# Fitting a helical minibinder to a putative pre-16S rRNA nuclease

The binder covers a patch of the target where a short strand and its neighbouring loop lie beside several helices. The patch is largely hydrophobic, with charged side chains around its rim. The target is a putative pre-16S rRNA nuclease from Flavobacteriales, and the binder is an 88-residue helical protein.

Target sequence: MGKCLGIDFGLKRTGISISDETNKIAFPLKTVKSDSLINEIHNINKTEAIEKIIIGKPYDLKGNLLNIETNIISLVKLLKNKFPNILVNRIDERFTSKIAKQTILDSGIGKMKRRSKENIDKISATLILQSYLKKNNYD

Starting binder: QEKKEEMKEELREGIKKSKTRKEYSEFIIEFRKRLKSPEQRKIFKKVLKELMKEIVEMIDKEDEEKKEEVEDTALFVLLVELFVRRLQ

Co-folded model of the target and the binder:
Amino acid sequence: MGKCLGIDFGLKRTGISISDETNKIAFPLKTVKSDSLINEIHNINKTEAIEKIIIGKPYDLKGNLLNIETNIISLVKLLKNKFPNILVNRIDERFTSKIAKQTILDSGIGKMKRRSKENIDKISATLILQSYLKKNNYD
Amino acid sequence: QEKKEEMKEELREGIKKSKTRKEYSEFIIEFRKRLKSPEQRKIFKKVLKELMKEIVEMIDKEDEEKKEEVEDTALFVLLVELFVRRLQ
């Protein structure tokens, strides 16, 4: 079966995660410039046989959708047009970026400052994807 | 103390042996089966903290090529923590 990508979309940077071949565990993959995202997904799909793309819904802590949702809706339309055989799903993960940042702080990985923003984005994308895989798989 | 060091070495070995996402997944899934008891989960939390501290302390001592390897190892240890945390 094809693999799943997790997407933590931002205006400037986008975190990307990928599932293992059995779609059970999410792995951080890369952080890319958001304006290159479609091309990066194309390149990943050449070697990784992608079946689904999972994108978070950008809620604030009060449950309101953030303005970036407009950009994500446009992204979803582009993805469906460019990759008609890849399913696009949305998931509500209000705390993924906060959890990722806190996890990095607790670990001490912040000493790797040259890559800390990229690591936050990748971990956020991983949490999004792992949440989806948990809901749709029995562990 | 012996159980903690045994678990720590098991994690190091699993990380070292795993080369593909499939191999990492198989290791993590099998390793998780050992974390059924509160005692094992408490030991696991201590082990992860110690491993991460060791890895982070090595970052400044390595050349540029090895820094990337150390950083990837640290990210993997963090992934193991996230997987276990999300399963609770």
């Amino acid at each position: 079966m094809g693999k799943c990508l997790g997407i933590d979309f931002g205006l400037k940077r986008t975190g990307i995660s990928i599932s293992d071949e059995t779609n059970k565990i999410a792995f951080p993959l890369k952080t890319v410039k958001s304006d290159s995202l479609i091309n990066e997904i194309h390149n990943i799909n050449k070697t990784e046989a992608i079946e689904k793309i999972i994108i978070g819904k950008p809620y604030d802590l009060k449950g309101n959708l953030l303005n970036i949702e407009t950009n994500i809706i446009s992204l979803v339309k582009l993805l469906k047009n460019k990759f008609p055989n890849i399913l696009v799903n949305r998931i509500d993960e209000r705390f993924t970026s906060k959890i990722a940042k806190q996890t990095i702080l607790d670990s001490g990985i912040g000493k790797m400052k040259r890559r800390s923003k990229e690591n936050i984005d990748k971990i956020s994308a991983t949490l999004i994807l792992q949440s989806y895989l948990k809901k749709n798989n029995y562990d | 103390q012996e159980k903690k060091e045994e678990m720590k070495e098991e994690l190091r070995e699993g990380i070292k042996k795993s080369k593909t996402r499939k191999e990492y997944s198989e290791f993590i899934i099998e390793f998780r089966k050992r974390l059924k008891s509160p005692e094992q989960r408490k030991i696991f939390k201590k082990v992860l903290k110690e491993l991460m501290k060791e890895i982070v302390e090595m970052i400044d001592k390595e050349d540029e090529e090895k820094k990337e390897e150390v950083e990837d190892t640290a990210l993997f240890v963090l992934l193991v923590e996230l997987f276990v945390r999300r399963l609770q």

Binder helix 2 lies against target I25 and F27, helix 3 meets the stretch from S107 to M112, and helix 4 runs from target R114 past I123 to K134. The structures and the effect of each swap are inferred from computer predictions, not measured. Every trial is compared with the reference, the best design up to that point.

## The rim and helix 4

What does R32A/R85M do? Binder R32 forms a salt bridge with target D139, while R85 only grazes target T103. Predicted affinity falls sharply, and no reliable binding pose emerges. Losing the salt bridge may matter, but the two swaps cannot be judged separately.

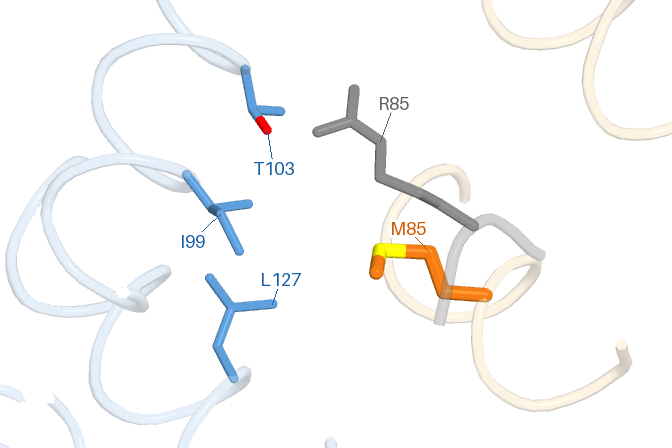
R85M near target I99, T103 and L127, with the old side chain gray, the new one orange and target residues blue. The close-ups each come from a single predicted structure, whose polar contacts are dashed; the description keeps to bonds found in a majority of the models.

How does M52S/L79V fare? Binder M52 rests on target S107, and L79 on target F27 and P28. The pair ranks far lower, with no dependable placement on the target. Both side chains shrink, and valine suits a helix less well than leucine, but either swap could be responsible.

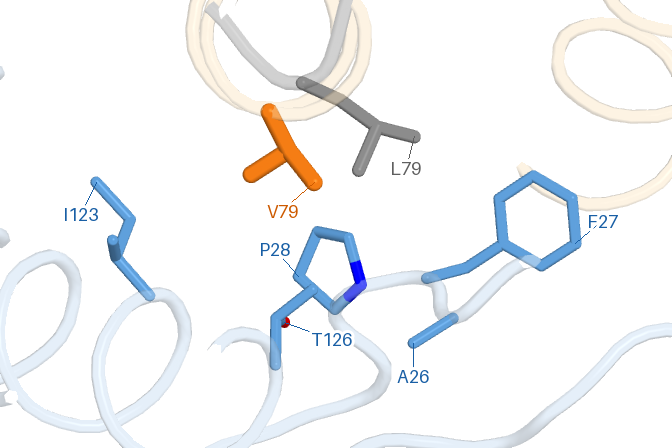
L79V beside target F27, P28 and I123.

What about M52E alone? This puts a negative charge where the binder's methionine touches target S107. Computed binding goes down steeply, and the pose becomes uncertain. In this design, the carboxylate may find no partner to repay the cost of shedding its water.

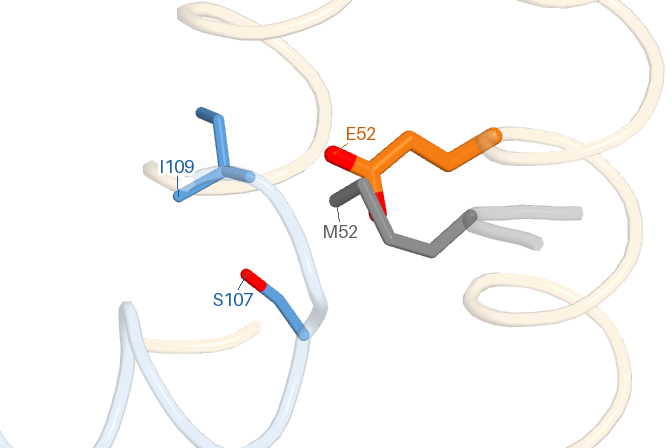
M52E, overlaid on the reference pose, near target S107 and I109.

How does the binder respond to R85Y? The arginine makes only a glancing contact with target T103. The swap is predicted to be severely damaging, leaving no convincing pose. So faint a contact does not explain so large a loss.

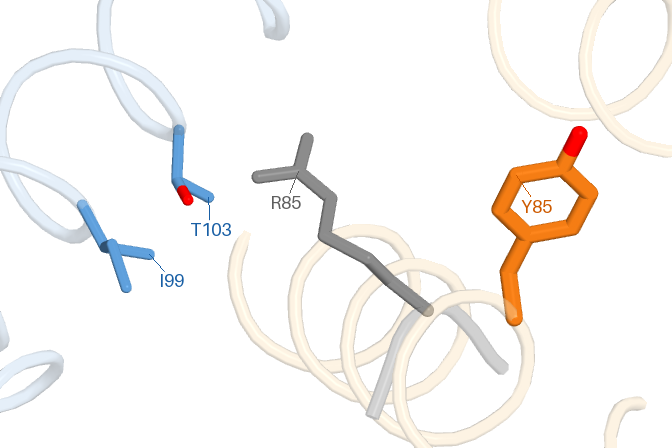
R85Y near target I99 and T103.

What follows from L87N? Binder L87, near the end of helix 4, just brushes target K134. Predicted affinity is much lower, and the binder has no clear docking position. Asparagine may weaken the end of the helix; the contacts themselves offer little explanation.

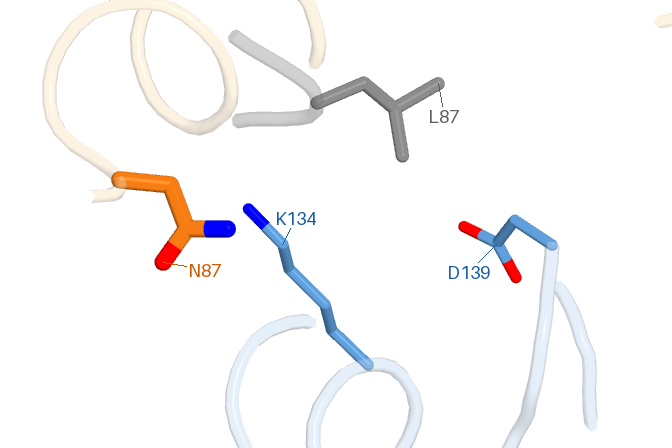
L87N, overlaid on the reference pose, near target K134 and D139.

What is the effect of E71Y? Binder E71 lies against target M112 and forms salt bridges with target R114 and R115. The variant ranks far lower and yields no trustworthy pose. Tyrosine cannot balance the charge of those arginines, which is a likely cause.

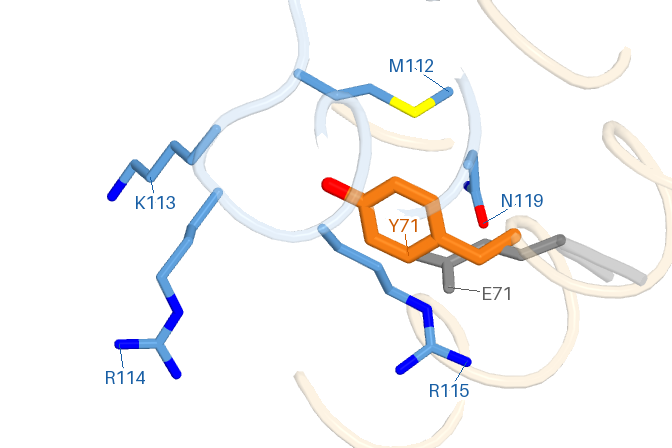
E71Y near target M112, R114 and R115.

Where does M52Y/R85L rank? Binder M52 touches target S107, and R85 skims target T103. Computed binding drops heavily, again without a settled pose, and neither swap is isolated. The starting design stays the reference, and its sensitivity to such varied changes suggests that its predicted fit is marginal.

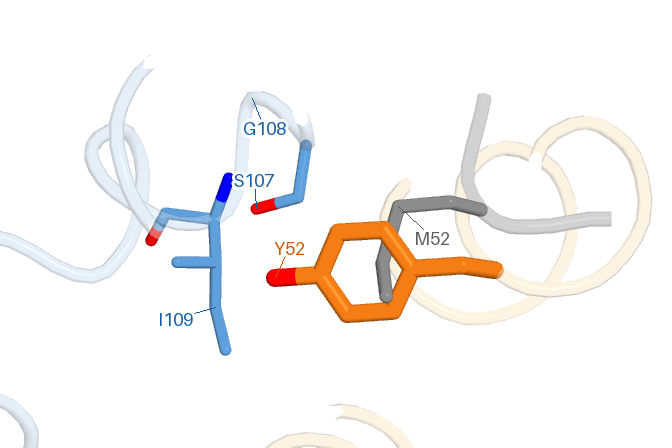
M52Y, overlaid on the reference pose, beside target S107, G108 and I109.

## Around target F27 and I109

What happens with I29L/L79A? Binder I29 sits on target K24 and I25, and L79 on target F27 and P28. Predicted affinity rises, and this design becomes the reference. L29 keeps the same partners, while A79 touches only F27. Elsewhere, binder V56 gains target I109 and binder F83 gains target K24. A smaller residue at 79 may let helix 4 settle more comfortably, although I29L could also contribute.

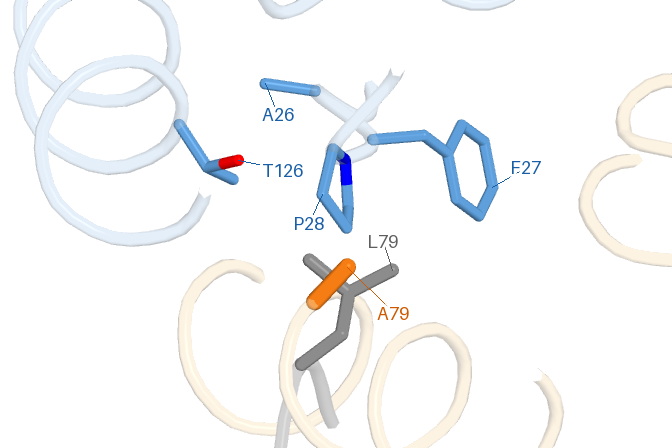
L79A beside target A26, F27, P28 and T126.

How does D72G/A74Q compare? Binder D72 lightly touches target R115, and A74 nestles against target I109. Predicted affinity falls a long way. The binder shifts, and neither new residue holds a steady contact with the target. Glycine may loosen helix 4, and glutamine may be too large and polar for the spot beside I109.

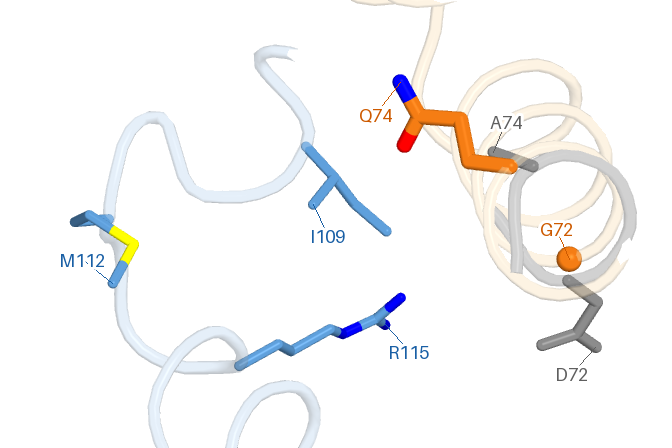
D72G/A74Q near target I109, M112 and R115.

What does M52E do in the present reference? Binder M52 now contacts target I109 as well as S107. The swap is predicted to be advantageous and is carried forward. E52 lies against target S107 and G108 and hydrogen-bonds to the backbone of G108 and I109. A carboxylate is a good acceptor for exposed backbone NH groups, which probably explains the gain. The same swap ranked far lower in the starting design, so its value depends on I29L/L79A, perhaps because that pair brings the backbone within reach.

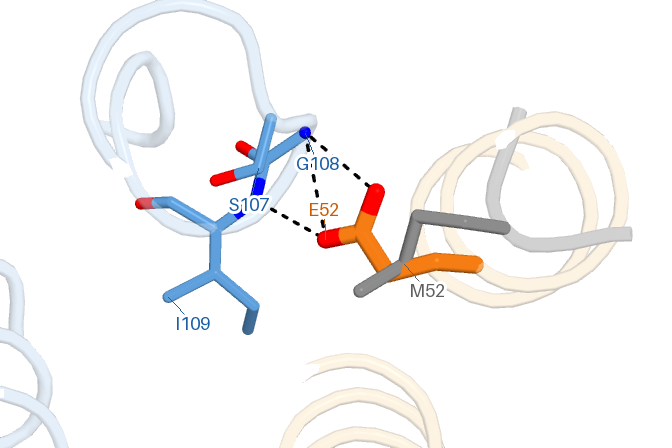
M52E beside target S107, G108 and I109.

What comes of S25E/L75Q? Binder S25 hydrogen-bonds to target D20 and touches F27, while L75 fits among target I109, N119 and I123. Computed binding goes down sharply, and no reliable pose remains. Glutamate could repel D20, and glutamine puts a polar group between two isoleucines; either might be enough.

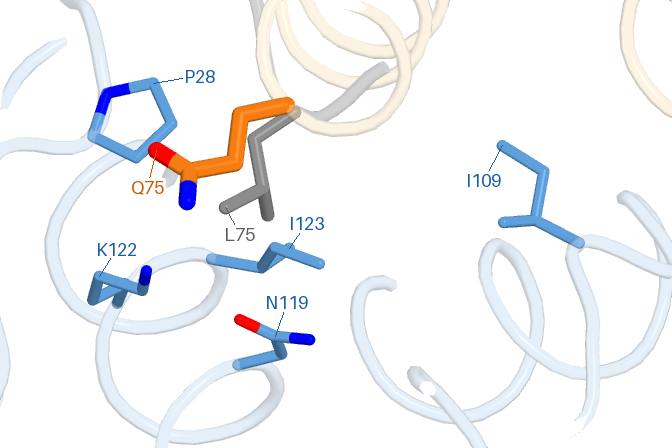
L75Q among target P28, I109, N119 and I123.

## Along helix 4

How does R86A affect the design? Binder R86 lies along target Q130 and K134, close to the lysine's like charge, and makes a backbone hydrogen bond with K134. The swap is predicted to be tolerated, and the reference stands. A86 keeps the backbone bond, suggesting that the long side chain adds little overall.

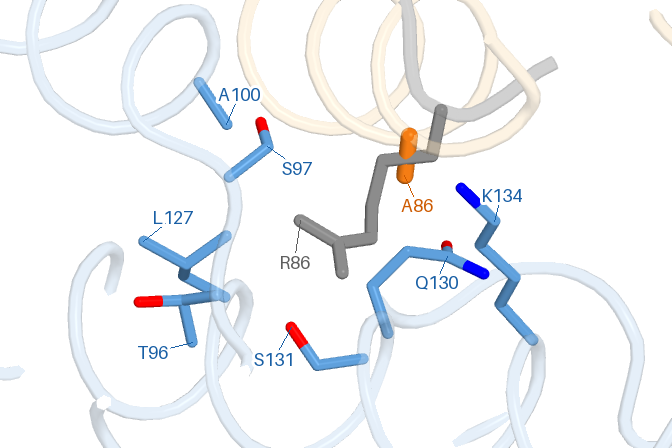
R86A near target L127, Q130 and K134.

What results from E64S/A79L? Binder E64 forms a salt bridge with target R114, and A79 touches target F27. The pair ranks much lower. S64 has no lasting target contact, and L79 presses on target P28 and T126 instead of F27. Binder E52 also loses its hydrogen bond to target I109. The leucine may prop the binder away from that backbone, though the missing salt bridge could share the blame.

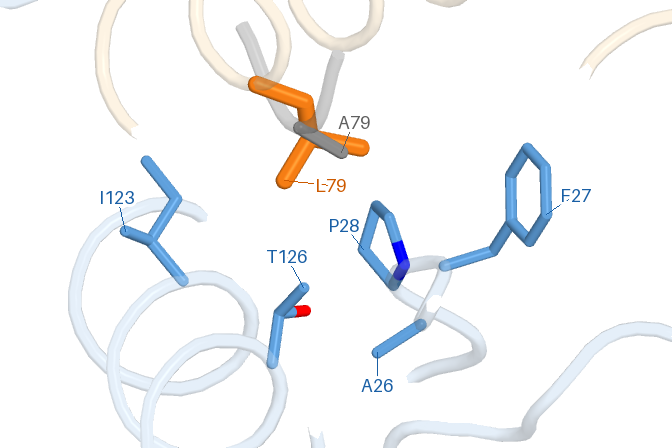
A79L beside target F27, P28 and T126.

And S25A/L75D? Binder S25 supplies the hydrogen bond to target D20, and L75 contacts target I109, N119 and I123. Predicted affinity is far lower, with no credible pose. Burying an aspartate among hydrophobic side chains is probably costly. However, both trials at position 75 also change S25, so the leucine's role remains an inference.

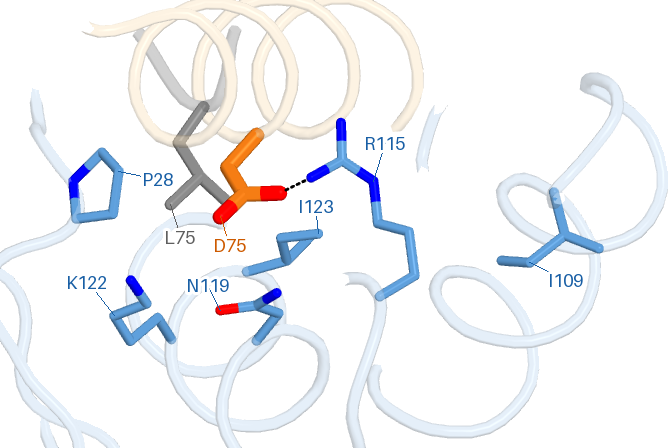
L75D among target I109, N119, K122 and I123.

## Helix 2 and the neighbouring helices

What does Y24F/F76W bring? Binder Y24 and F76 both contact target F27, and F76 also reaches P28. Computed binding goes up, and both swaps enter the reference. F24 and W76 each rest on F27, and binder L75 picks up target P28. Dropping a hydroxyl and enlarging a ring may give F27 a better hydrophobic cover, but the credit cannot be divided. The gain comes even though binder S25 loses its hydrogen bond to target D20.

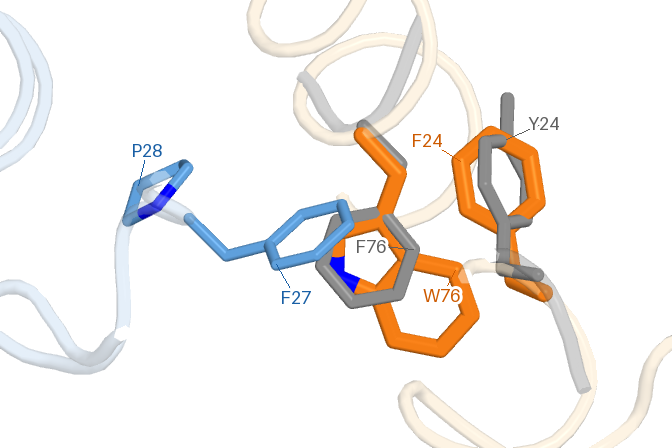
Y24F/F76W beside target F27 and P28.

How does E26R/D60E turn out? Neither binder residue has a steady contact with the target. Predicted affinity is about the same, so the pair is not kept. R26 and binder K22 both form salt bridges with target E21, while E60 stays out of contact. Charge pairs exposed to water often yield little, which may be the case here.

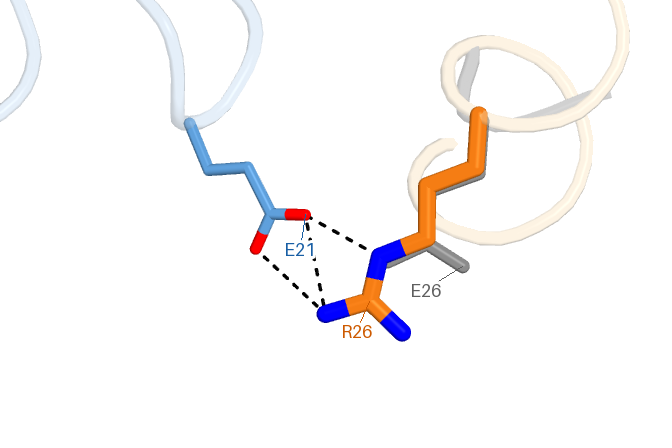
E26R near target E21.

What changes with K67R/L82I? Binder K67 makes no regular target contact, whereas L82 sits among target A100, T103, I104 and L127. The design ranks about level with the reference, which is retained. R67 touches target R114 despite their like charges, and I82 keeps T103 and L127 while trading A100 and I104 for Q130. This site seems to accept either hydrophobic shape, unless the two swaps offset each other.

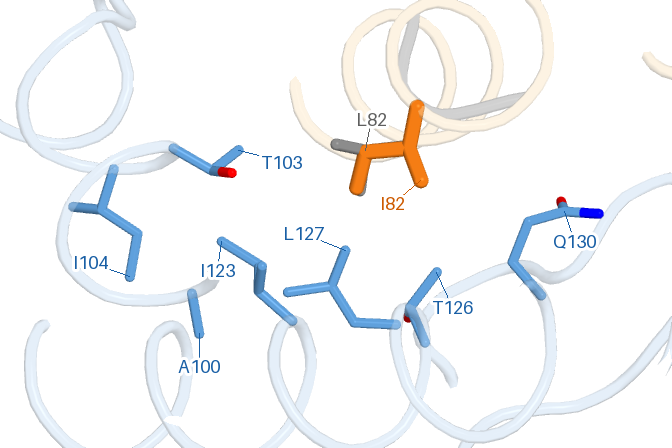
L82I among target A100, T103, I104, L127 and Q130.

What is the outcome of E52Q/A79I? Binder E52 hydrogen-bonds to the backbone of target G108 and I109, and A79 touches target F27. The pair is predicted to be very damaging. Q52 only brushes S107 and I109, while I79 meets target P28, I123 and T126. Binder E71 also loses its salt bridge with target R114. A neutral amide is a weaker acceptor than a carboxylate, and extra bulk at 79 may displace helix 4; both could contribute.

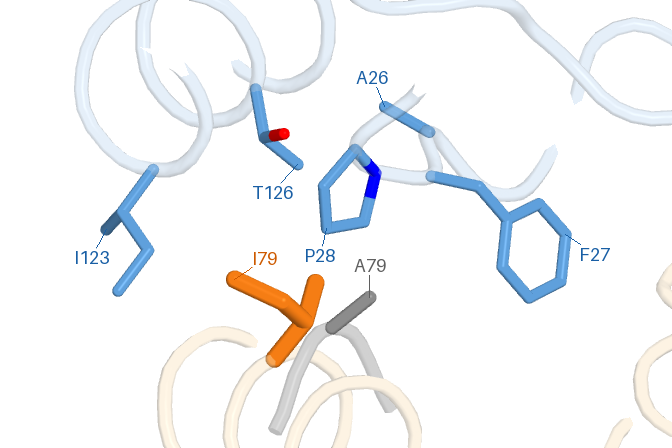
A79I beside target P28, I123 and T126.

How does R86A fare in this reference? Besides its contacts with target Q130 and K134, binder R86 now forms a salt bridge with target D139. Computed binding is essentially unchanged, and the arginine is kept. A86 again preserves the backbone hydrogen bond with K134, so the salt bridge appears dispensable.

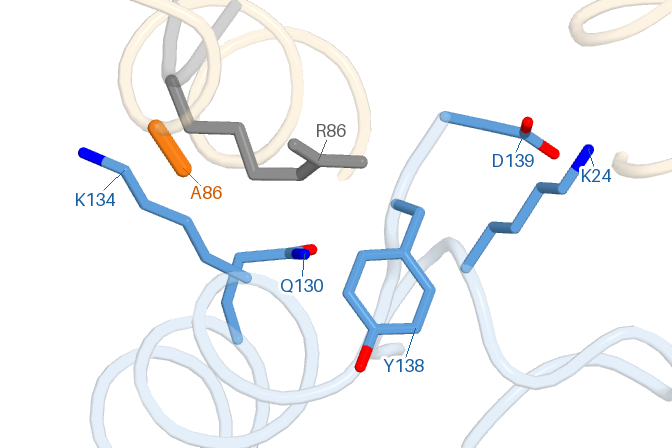
R86A near target Q130, K134 and D139.

## What this target wants from a binder

The best design carries Y24F/I29L/M52E/F76W/L79A. It ranks far higher than the start, and its interface is predicted with confidence.

Final binder: QEKKEEMKEELREGIKKSKTRKEFSEFILEFRKRLKSPEQRKIFKKVLKELEKEIVEMIDKEDEEKKEEVEDTALWVLAVELFVRRLQ

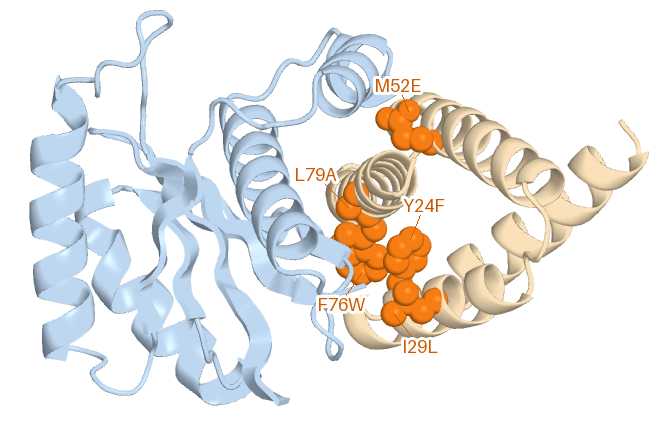
The final complex, with the target pale blue, the binder pale orange and the side chains that differ from the start as orange spheres.

The predictions favor a hydrophobic cover for target F27, made of aromatic rings at binder positions 24 and 76 and a small alanine at 79. Leucine at 29 lies against target K24 and I25. Every variant with valine, leucine or isoleucine at 79 ranks lower than its counterpart carrying the preferred residues, though position 79 is never changed alone. Along helix 4, the favored design has alanine at 74 and leucines at 75 and 78 against target I109 and I123, with leucine or isoleucine at 82 against T103 and L127.

Among polar contacts, the predictions favor glutamate at binder 52, facing the backbone of target G108 and I109, provided I29L/L79A is present. They also favor keeping glutamate at 71 near target R114. Changing R85 or L87 is costly in the starting design, for unclear reasons, whereas the side chain at 86 and extra salt bridges to target E21 seem to matter little. The changes to avoid, mostly judged from paired swaps, are bulk at 79, polar side chains at 74 and 75, glycine at 72, and loss of the negative charge at 52, 64 or 71.